The site on this target sets a mixed chemical problem. Its helices expose greasy and aromatic side chains (F46, I54, W134, V138, L142, W145, L146), but charged ones sit among them: K50, K139 and R143 are basic, and E53, E135 and E148 are acidic. A binder has to cover the greasy surface without leaving those charges unanswered.

The target is a VRR-NUC domain-containing protein from Enterobacteriaceae, possibly only one domain of it. The binder is a nanobody, which reaches the target through three loops, CDR1, CDR2 and CDR3. Its residues are numbered sequentially along the chain, not by an antibody scheme. Both the structures and the binding effects described here are predictions, and they could be wrong.

Target sequence: MASVIARLEQDLAPSVHAKALTQLANKPELLKGNYEHWDQVRYFDFMHRKHREIYELLHATPNGGARSDKVGFDMKAEGQKKGYPDATLDAARGVYHGLRLELKFGKGRPTPEQLEWQQRLREQGYCYEIVVGWEMMVKMTLRYWLLEPGQSISTD

Starting nanobody: QVQLQESGGGLVQPGGSLRLSCAASGFKVSLVNMGWFRQAPGKEREFVAASYAVIDTTNYADSVKGRFTISTDNAKNTVYLQMNSLNSGDTAVYYCAADLLLHEDTRNPRNYQYWGQGTQVTVSS

In silico complex, binder last:
Amino acid sequence: MASVIARLEQDLAPSVHAKALTQLANKPELLKGNYEHWDQVRYFDFMHRKHREIYELLHATPNGGARSDKVGFDMKAEGQKKGYPDATLDAARGVYHGLRLELKFGKGRPTPEQLEWQQRLREQGYCYEIVVGWEMMVKMTLRYWLLEPGQSISTD
Amino acid sequence: QVQLQESGGGLVQPGGSLRLSCAASGFKVSLVNMGWFRQAPGKEREFVAASYAVIDTTNYADSVKGRFTISTDNAKNTVYLQMNSLNSGDTAVYYCAADLLLHEDTRNPRNYQYWGQGTQVTVSS
């Protein structure tokens, strides 16, 4: 009885993504200068709420943000590489072994490192897409998930 | 492989209600845009209601707004159209449609790749 009640209460608790968005709603100034960060939070919040099966195979790569020189050095010493995609979906669909997504905001453009990763991952059989905004990121994720065996992603 | 089958049509008096169902197979309805369209004899197919999966929103034709509600039951992989306060202008064959390409314009029938066979709704006294 008690463990079932505790589990139900745990399932109703807001996610870390939902908690972050509540903080943004209470302090809109947090958005300034961090539009890409908040779009990624919106993406993960939406996927957690509406597409839990897909969400359980999604993972974010810790690629950015302000850091001390020591933290930055340690992450690179542990193998972090510049330009690796922001999000990873570890599900095989269509002709692909998995989906890799780079999120941009506004008029953001891919860096040379990101384009190099795109080529490498595509050569290894991954779907790698650079998308602008969290809504397009959701669209690409759903399009990828819907691929039948033998299909390739096409964008219109 | 992809199939859409409508049901729930019939004869109803003005002011009455009906719920249309669209059972889907070959894809999950939660992942795609689902739309309802209707066509009266001698007229072009017109938009009724749709869902836009990318941001989980719904859209309605002005003529049905407030009277009709689109919804889903994901466990049954079925989309519904609840139609209330029916009038003679609602008489038509109703079609369920799916847009797996997730076009932002959900009102345009050309953006839907799969269609059901339709179910007749007749509103008469």
């Amino acid at each position: 009885m008690a463990s079932v009640i505790a589990r139900l209460e745990q399932d109703l608790a807001p996610s870390v993504h939902a908690k972050a968005l509540t903080q943004l709603a209470n302090k809109p100034e947090l958005l300034k200068g961090n539009y890409e960060h908040w779009d990624q939070v919106r993406y993960f919040d939406f996927m957690h709420r509406k597409h839990r099966e897909i969400y359980e195979l999604l993972h974010a790569t810790p690629n950015g943000g302000a850091r001390s020189d020591k933290v930055g050095f340690d992450m690179k010493a542990e193998g972090q590489k510049k330009g690796y995609p922001d999000a990873t979906l570890d599900a095989a669909r269509g002709v692909y072994h998995g989906l890799r997504l780079e999120l941009k905001f506004g008029k953001g453009r891919p860096t040379p490192e990101q384009l190099e990763w795109q080529q490498r991952l595509r050569e290894q059989g991954y779907c790698y897409e650079i998308v602008v905004g969290w809504e397009m990121m959701v669209k690409m994720t759903l399009r990828y998930w819907l691929l039948e065996p033998g299909q390739s992603i096409s964008t219109d | 492989q992809v199939q859409l089958q409508e049901s729930g049509g019939g004869l109803v008096q003005p002011g009455g209600s009906l719920r249309l169902s669209c059972a889907a197979s070959g894809f999950k309805v939660s992942l795609v845009n689902m739309g309802w369209f209707r066509q009266a004899p001698g007229k072009e197919r017109e938009f009724v209601a749709a869902s836009y999966a990318v941001i989980d929103t719904t859209n309605y034709a002005d003529s049905v707004k407030g009277r009709f509600t689109i919804s889903t039951d994901n466990a049954k992989n079925t989309v519904y159209l609840q139609m209330n306060s029916l009038n003679s202008g609602d008489t038509a064959v109703y079609y369920c449609a799916a847009d797996l390409l997730l076009h932002e314009d959900t009102r345009n029938p050309r953006n839907y790749q799969y269609w059901g066979q339709g179910t007749q709704v007749t509103v008469s006294s």

In the starting model, CDR1 placed K28 in a salt bridge with target E53, while L31 and V32 lay against the target's W145 and L146 region. CDR2 contributed V54, I55 and D56, which covered a stretch from F46 and K50 to W134, E135, V138 and K139. In CDR3, L102 met K139 and L142. This design was the first template.

### Trial 1: D56->I

D56, in CDR2, touched target F46 and K50 and formed a salt bridge with K50. The mutation replaced its acid with a branched greasy side chain. Predicted affinity decreased, so the template stayed as it was. I56 still rested on F46 and K50, but the salt bridge was gone. The likely reason is that contact alone did not make up for the lost negative charge facing a lysine.

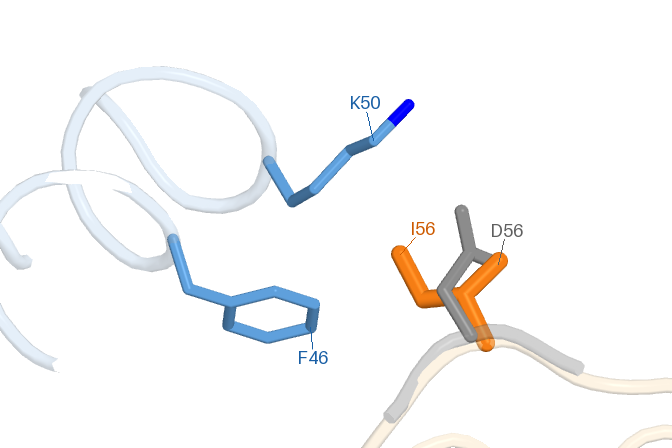
The mutation D56->I beside target residues F46 and K50, with the old side chain in gray, the new one in orange and the target's residues in blue. Each close-up shows one of several predicted models, with close polar atoms joined by dashes; the text goes by what most predictions agree on, which may be fewer bonds.

### Trial 2: L102->P

L102, in CDR3, made a backbone hydrogen bond to target K139 and lay against K139 and L142. Proline is smaller, and its ring stiffens the backbone. Predicted affinity decreased sharply, and the template was kept. The model could not place this mutant reliably, so there are no new contacts to read. Proline's rigidity may have been incompatible with the loop shape that this contact needs.

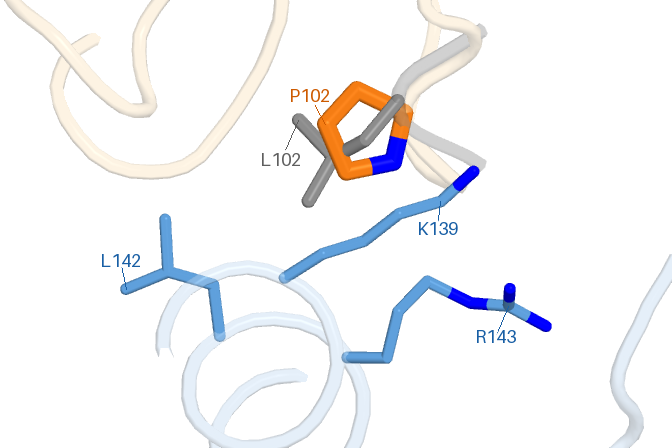
The mutation L102->P, laid onto the template's pose, near target residues K139, L142 and R143.

### Trial 3: I55->L

I55, in CDR2, sat against target W134 and E135. Leucine has the same size and greasiness, with its branch in a different place. Predicted affinity was essentially unchanged, and the template was not replaced. L55 touched the same two residues. The swap probably mattered little because one greasy side chain of equal bulk stood in for another.

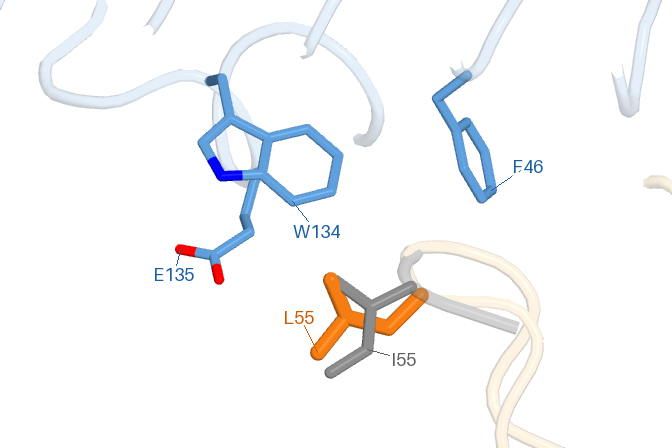
The mutation I55->L near target residues F46, W134 and E135.

### Trial 4: V54->T

V54, next to I55 in CDR2, rested on target E135, V138 and K139. Threonine has nearly the same shape as valine but carries a hydroxyl group. Predicted affinity decreased by a large margin, and the template stood. No trustworthy placement came out of the model, so the contacts cannot explain the size of the drop. One plausible factor is the polar group, put where a greasy side chain had faced V138.

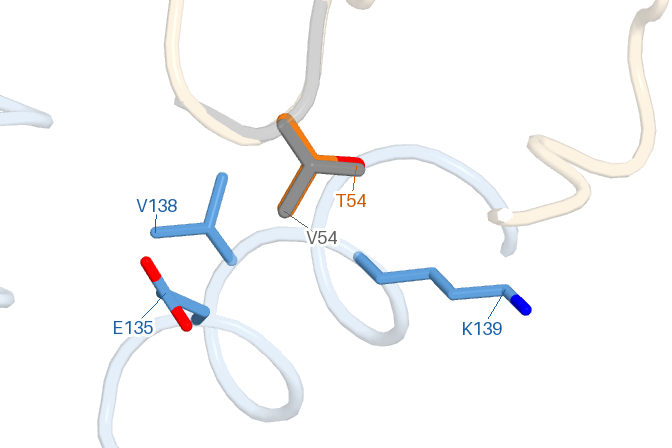
The mutation V54->T near target residues E135, V138 and K139.

### Trial 5: L31->M

L31, in CDR1, lay against target W145 and L146. Methionine is also greasy, but longer and more flexible. Predicted affinity increased, and the mutant became the new template. M31 kept its contact with W145, gave up the one with L146, and reached I54 and L142. The longer side chain probably let it cover more of the greasy surface between the helices' charged residues.

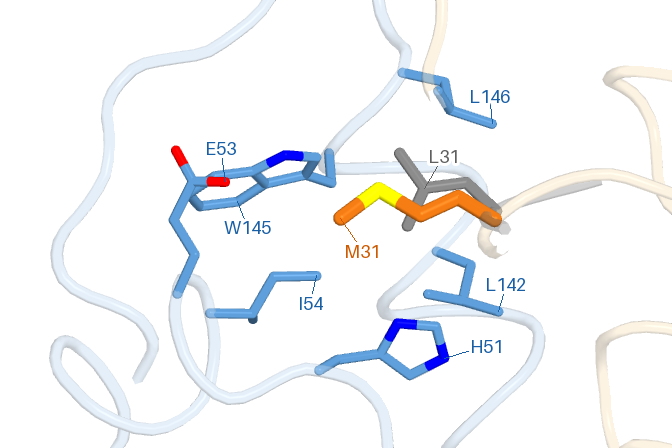
The mutation L31->M near target residues H51, E53, I54, L142, W145 and L146.

### Trial 6: L100->K

L100, in CDR3, only grazed target R143 and L146. The mutation exchanged a greasy side chain for a long, positively charged one. Predicted affinity increased again, and this mutant, which also carried M31, became the template. K100 now lay along L146 and formed a salt bridge with E148, and M31 regained contact with L146. The probable gain was a positive charge answering an acidic residue that the design had not used before.

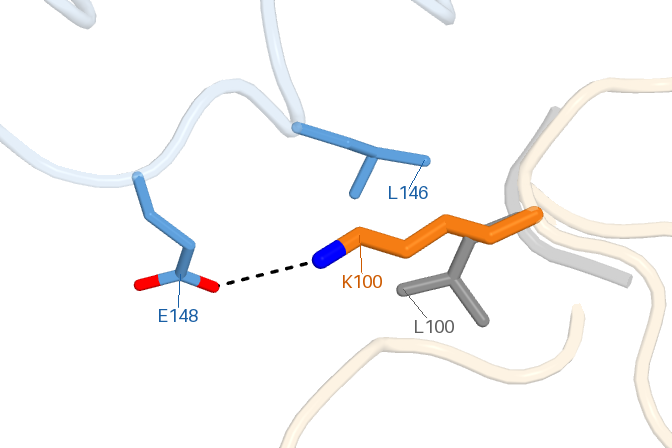
The mutation L100->K near target residues L146 and E148.

### Trial 7: S30->P

S30, in CDR1, had only slight contact with target H51. Proline removes the hydroxyl and stiffens the loop. Predicted affinity was about the same, and the template was retained. P30 touched H51 just as lightly, while L102 of the binder gained contact with target R143. That extra contact brought no predicted benefit, and a position so loosely engaged probably has little influence.

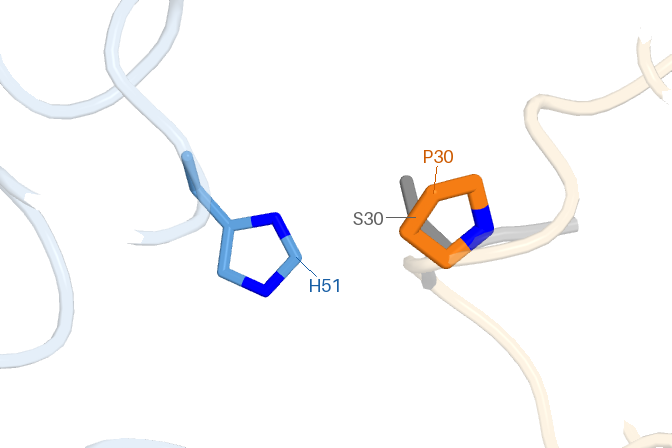
The mutation S30->P near target residue H51.

### Trial 8: D56->L

This trial returned to D56, which still touched F46 and K50 and held its salt bridge with K50. Leucine is greasy like isoleucine, but branches further from the backbone. Predicted affinity decreased, leaving the template in place. L56 kept contact with F46 and K50 without the salt bridge, and K100 lost its contact with L146. The missing charge is again the likeliest cause, though the change at K100 may have contributed.

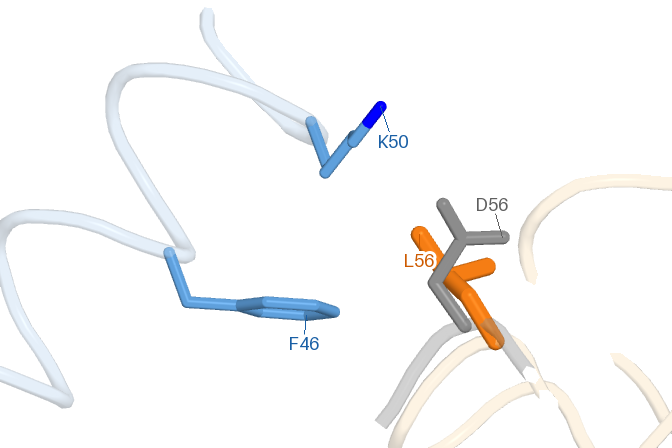
The mutation D56->L near target residues F46 and K50.

### Trial 9: A53->M

A53, in CDR2, brushed target F46 and L142. Methionine is much larger and greasy, and both neighbors are greasy too. Predicted affinity decreased, and the template went forward unaltered. M53 made no more of F46 and L142 than alanine had, and K100 lost its contact with L146. The added bulk may have disturbed the fit elsewhere, but the contacts give only a partial explanation.

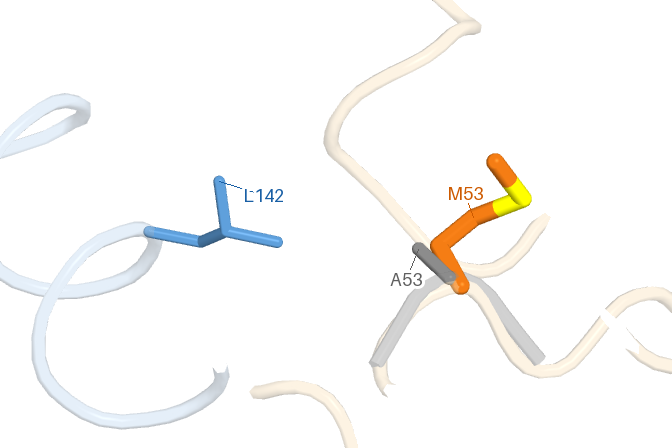
The mutation A53->M near target residue L142.

### Trial 10: D56->M

The third mutation at D56 again removed the partner of target K50, this time with a long, flexible, uncharged side chain. In the template, D56 also lay against F46 and K50. Predicted affinity decreased, and the template was unchanged. M56 touched both residues but could not form the salt bridge. Three greasy side chains of different shapes had now kept the contact and lost the charge, which points to the charge as the feature that counts.

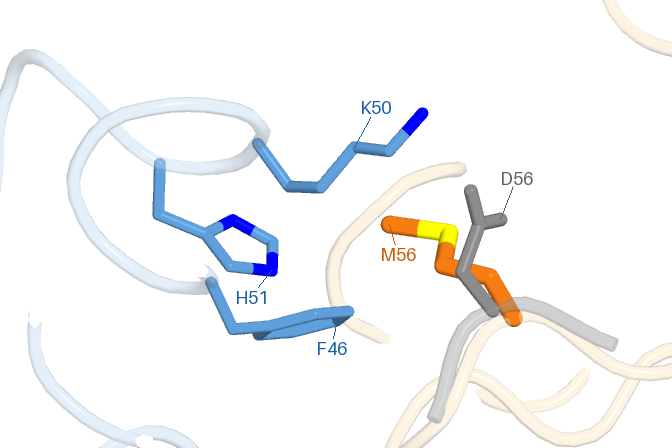
The mutation D56->M near target residues F46, K50 and H51.

### Trial 11: V54->N

V54 still covered target E135, V138 and K139. Asparagine is of similar size but strongly polar, and can form hydrogen bonds through its side chain. Predicted affinity decreased, so the template remained. N54 did gain a hydrogen bond to the backbone of E135 and stayed against V138 and K139. Nearby, D56 gained a salt bridge with target R49 but lost its packing against K50. The new polar contacts evidently did not offset the change, perhaps because the spot favors a greasy side chain.

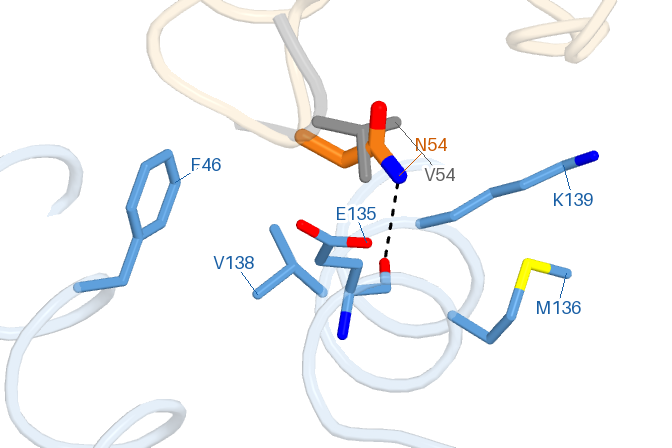
The mutation V54->N near target residues F46, E135, M136, V138 and K139.

### Trial 12: L102->Q

L102 held its backbone hydrogen bond to target K139 and lay against K139 and L142. Glutamine is similar in length but polar and uncharged. Predicted affinity increased, and this mutant became the template, now carrying M31, K100 and Q102. The backbone hydrogen bond to K139 survived, and contact with L142 was lost. Neighboring L101 gained a backbone hydrogen bond to R143 and packed against it. A polar side chain may simply be more at ease beside the basic K139, though the gain at L101 could matter as much.

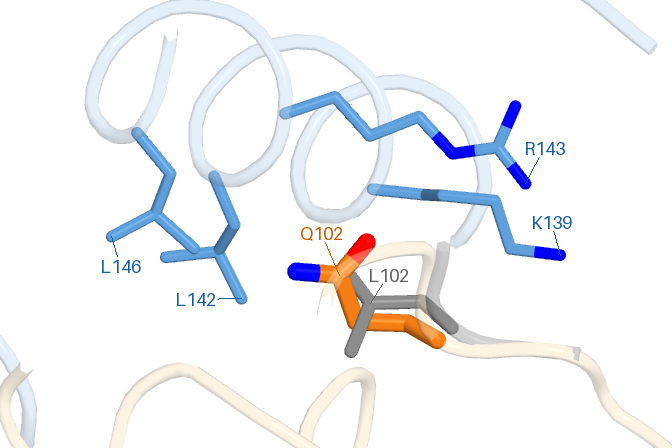
The mutation L102->Q near target residues K139, L142, R143 and L146.

### Trial 13: S30->P

The same mutation was tried on the updated template, where S30 still made only light contact with target H51. Predicted affinity held steady, and the template kept its serine. P30 touched H51 as faintly as before, with no other contact gained or lost. The result matched the earlier one, as might be expected at the edge of an interface.

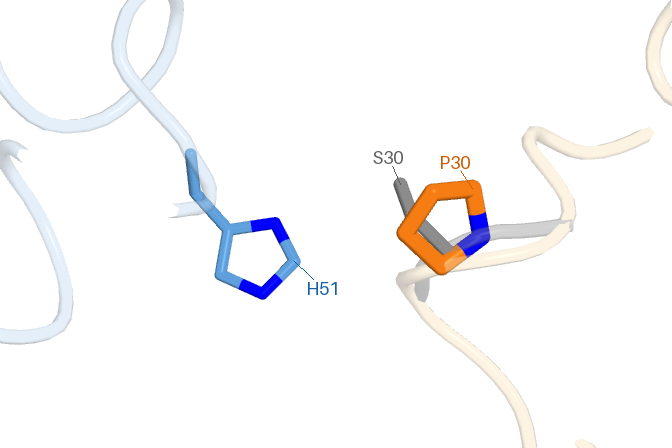
The mutation S30->P, on the updated template, near target residue H51.

### Trial 14: K100->I

K100 lay along target L146 and formed a salt bridge with E148. Isoleucine is greasy, shorter and uncharged. Predicted affinity decreased, and K100 stayed in the template. I100 only skimmed R143 and L146, and the salt bridge to E148 disappeared. This mirrors the earlier exchange of leucine for lysine here, and supports the inference that the positive charge is what helps.

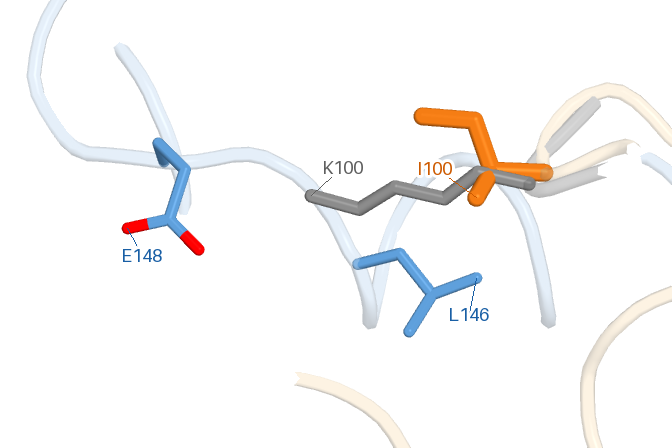
The mutation K100->I near target residues L146 and E148.

### Trial 15: V32->I

V32, in CDR1, by this stage had only marginal contact with target L146. Isoleucine adds a single carbon to the same greasy shape. Predicted affinity decreased, and the template was left alone. I32 met L146 as lightly as valine had, and nothing else changed, so the contacts do not explain the loss.

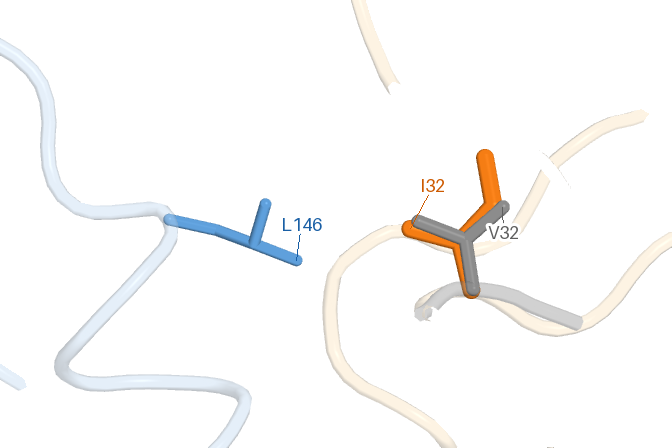
The mutation V32->I near target residue L146.

### Trial 16: I55->V

I55 still rested on target W134 and E135. Valine is greasy and branched in the same way, but one carbon shorter. Predicted affinity did not change appreciably, and I55 was retained. V55 touched the same pair. As with leucine, greasy character was preserved, and the exact shape seemed to matter little.

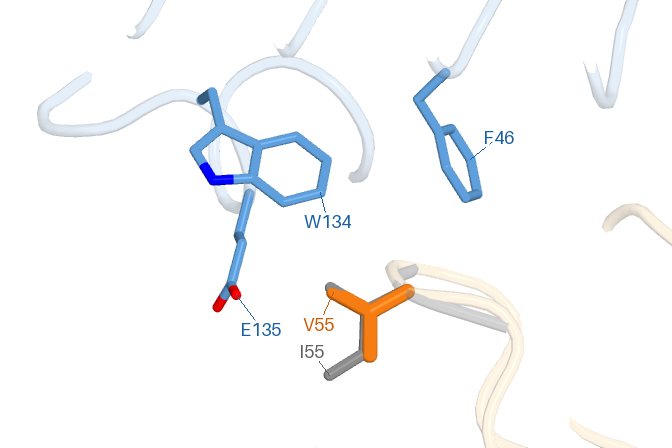
The mutation I55->V near target residues F46, W134 and E135.

### Trial 17: Q102->G

Q102 made a backbone hydrogen bond to target K139 and lay against it. Glycine has no side chain and loosens the backbone. Predicted affinity decreased steeply, and the template kept Q102. G102 hardly met K139, its hydrogen bond was gone, and L101 no longer packed against R143. Without a side chain, the loop probably lost the contact that held this region to the target.

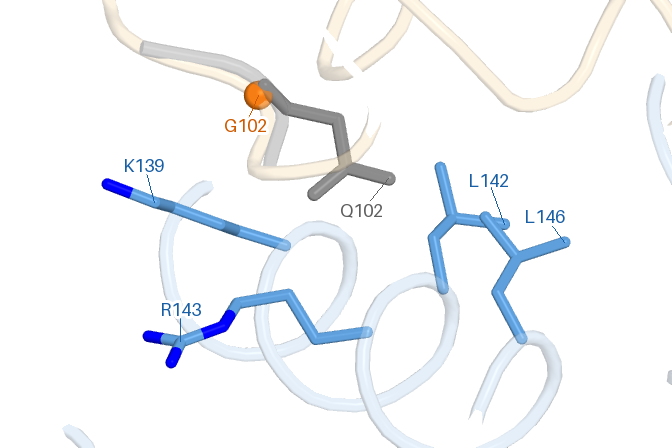
The mutation Q102->G near target residues K139, L142, R143 and L146.

### The final design

The best design carried L31->M, L100->K and L102->Q, and its predicted affinity was far higher than that of the starting nanobody.

Final nanobody: QVQLQESGGGLVQPGGSLRLSCAASGFKVSMVNMGWFRQAPGKEREFVAASYAVIDTTNYADSVKGRFTISTDNAKNTVYLQMNSLNSGDTAVYYCAADKLQHEDTRNPRNYQYWGQGTQVTVSS

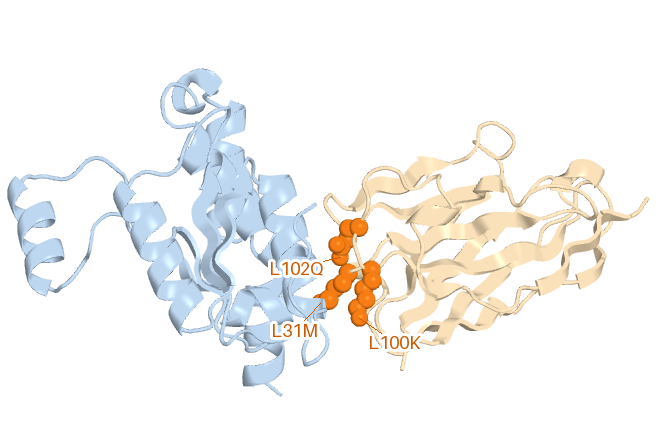
The whole final complex, with the target in pale blue, the binder in pale orange and the side chains that differ from the start as orange spheres.

### What this target wants from a binder

The predictions favor a binder that matches each part of the surface in kind. In CDR2, position 56 wants an acid facing target K50, since three greasy replacements kept the contact and still lost predicted affinity. Position 54 favors greasy valine over E135, V138 and K139, and both polar substitutes did worse. Position 55 needs a greasy side chain against W134 and E135, but tolerates valine, isoleucine or leucine.

In CDR1, a long, flexible methionine at position 31 suits the greasy patch of I54, L142, W145 and L146. K28 pairs with E53 but was never varied, so its importance is untested. In CDR3, position 100 favors a lysine that can reach E148, and position 102 favors glutamine beside K139.

The predictions advise against proline or glycine at position 102, greasy replacements for D56 or K100, and extra bulk at positions 53 and 32, though the reason at 32 is unclear. Position 30 appears free to vary between serine and proline.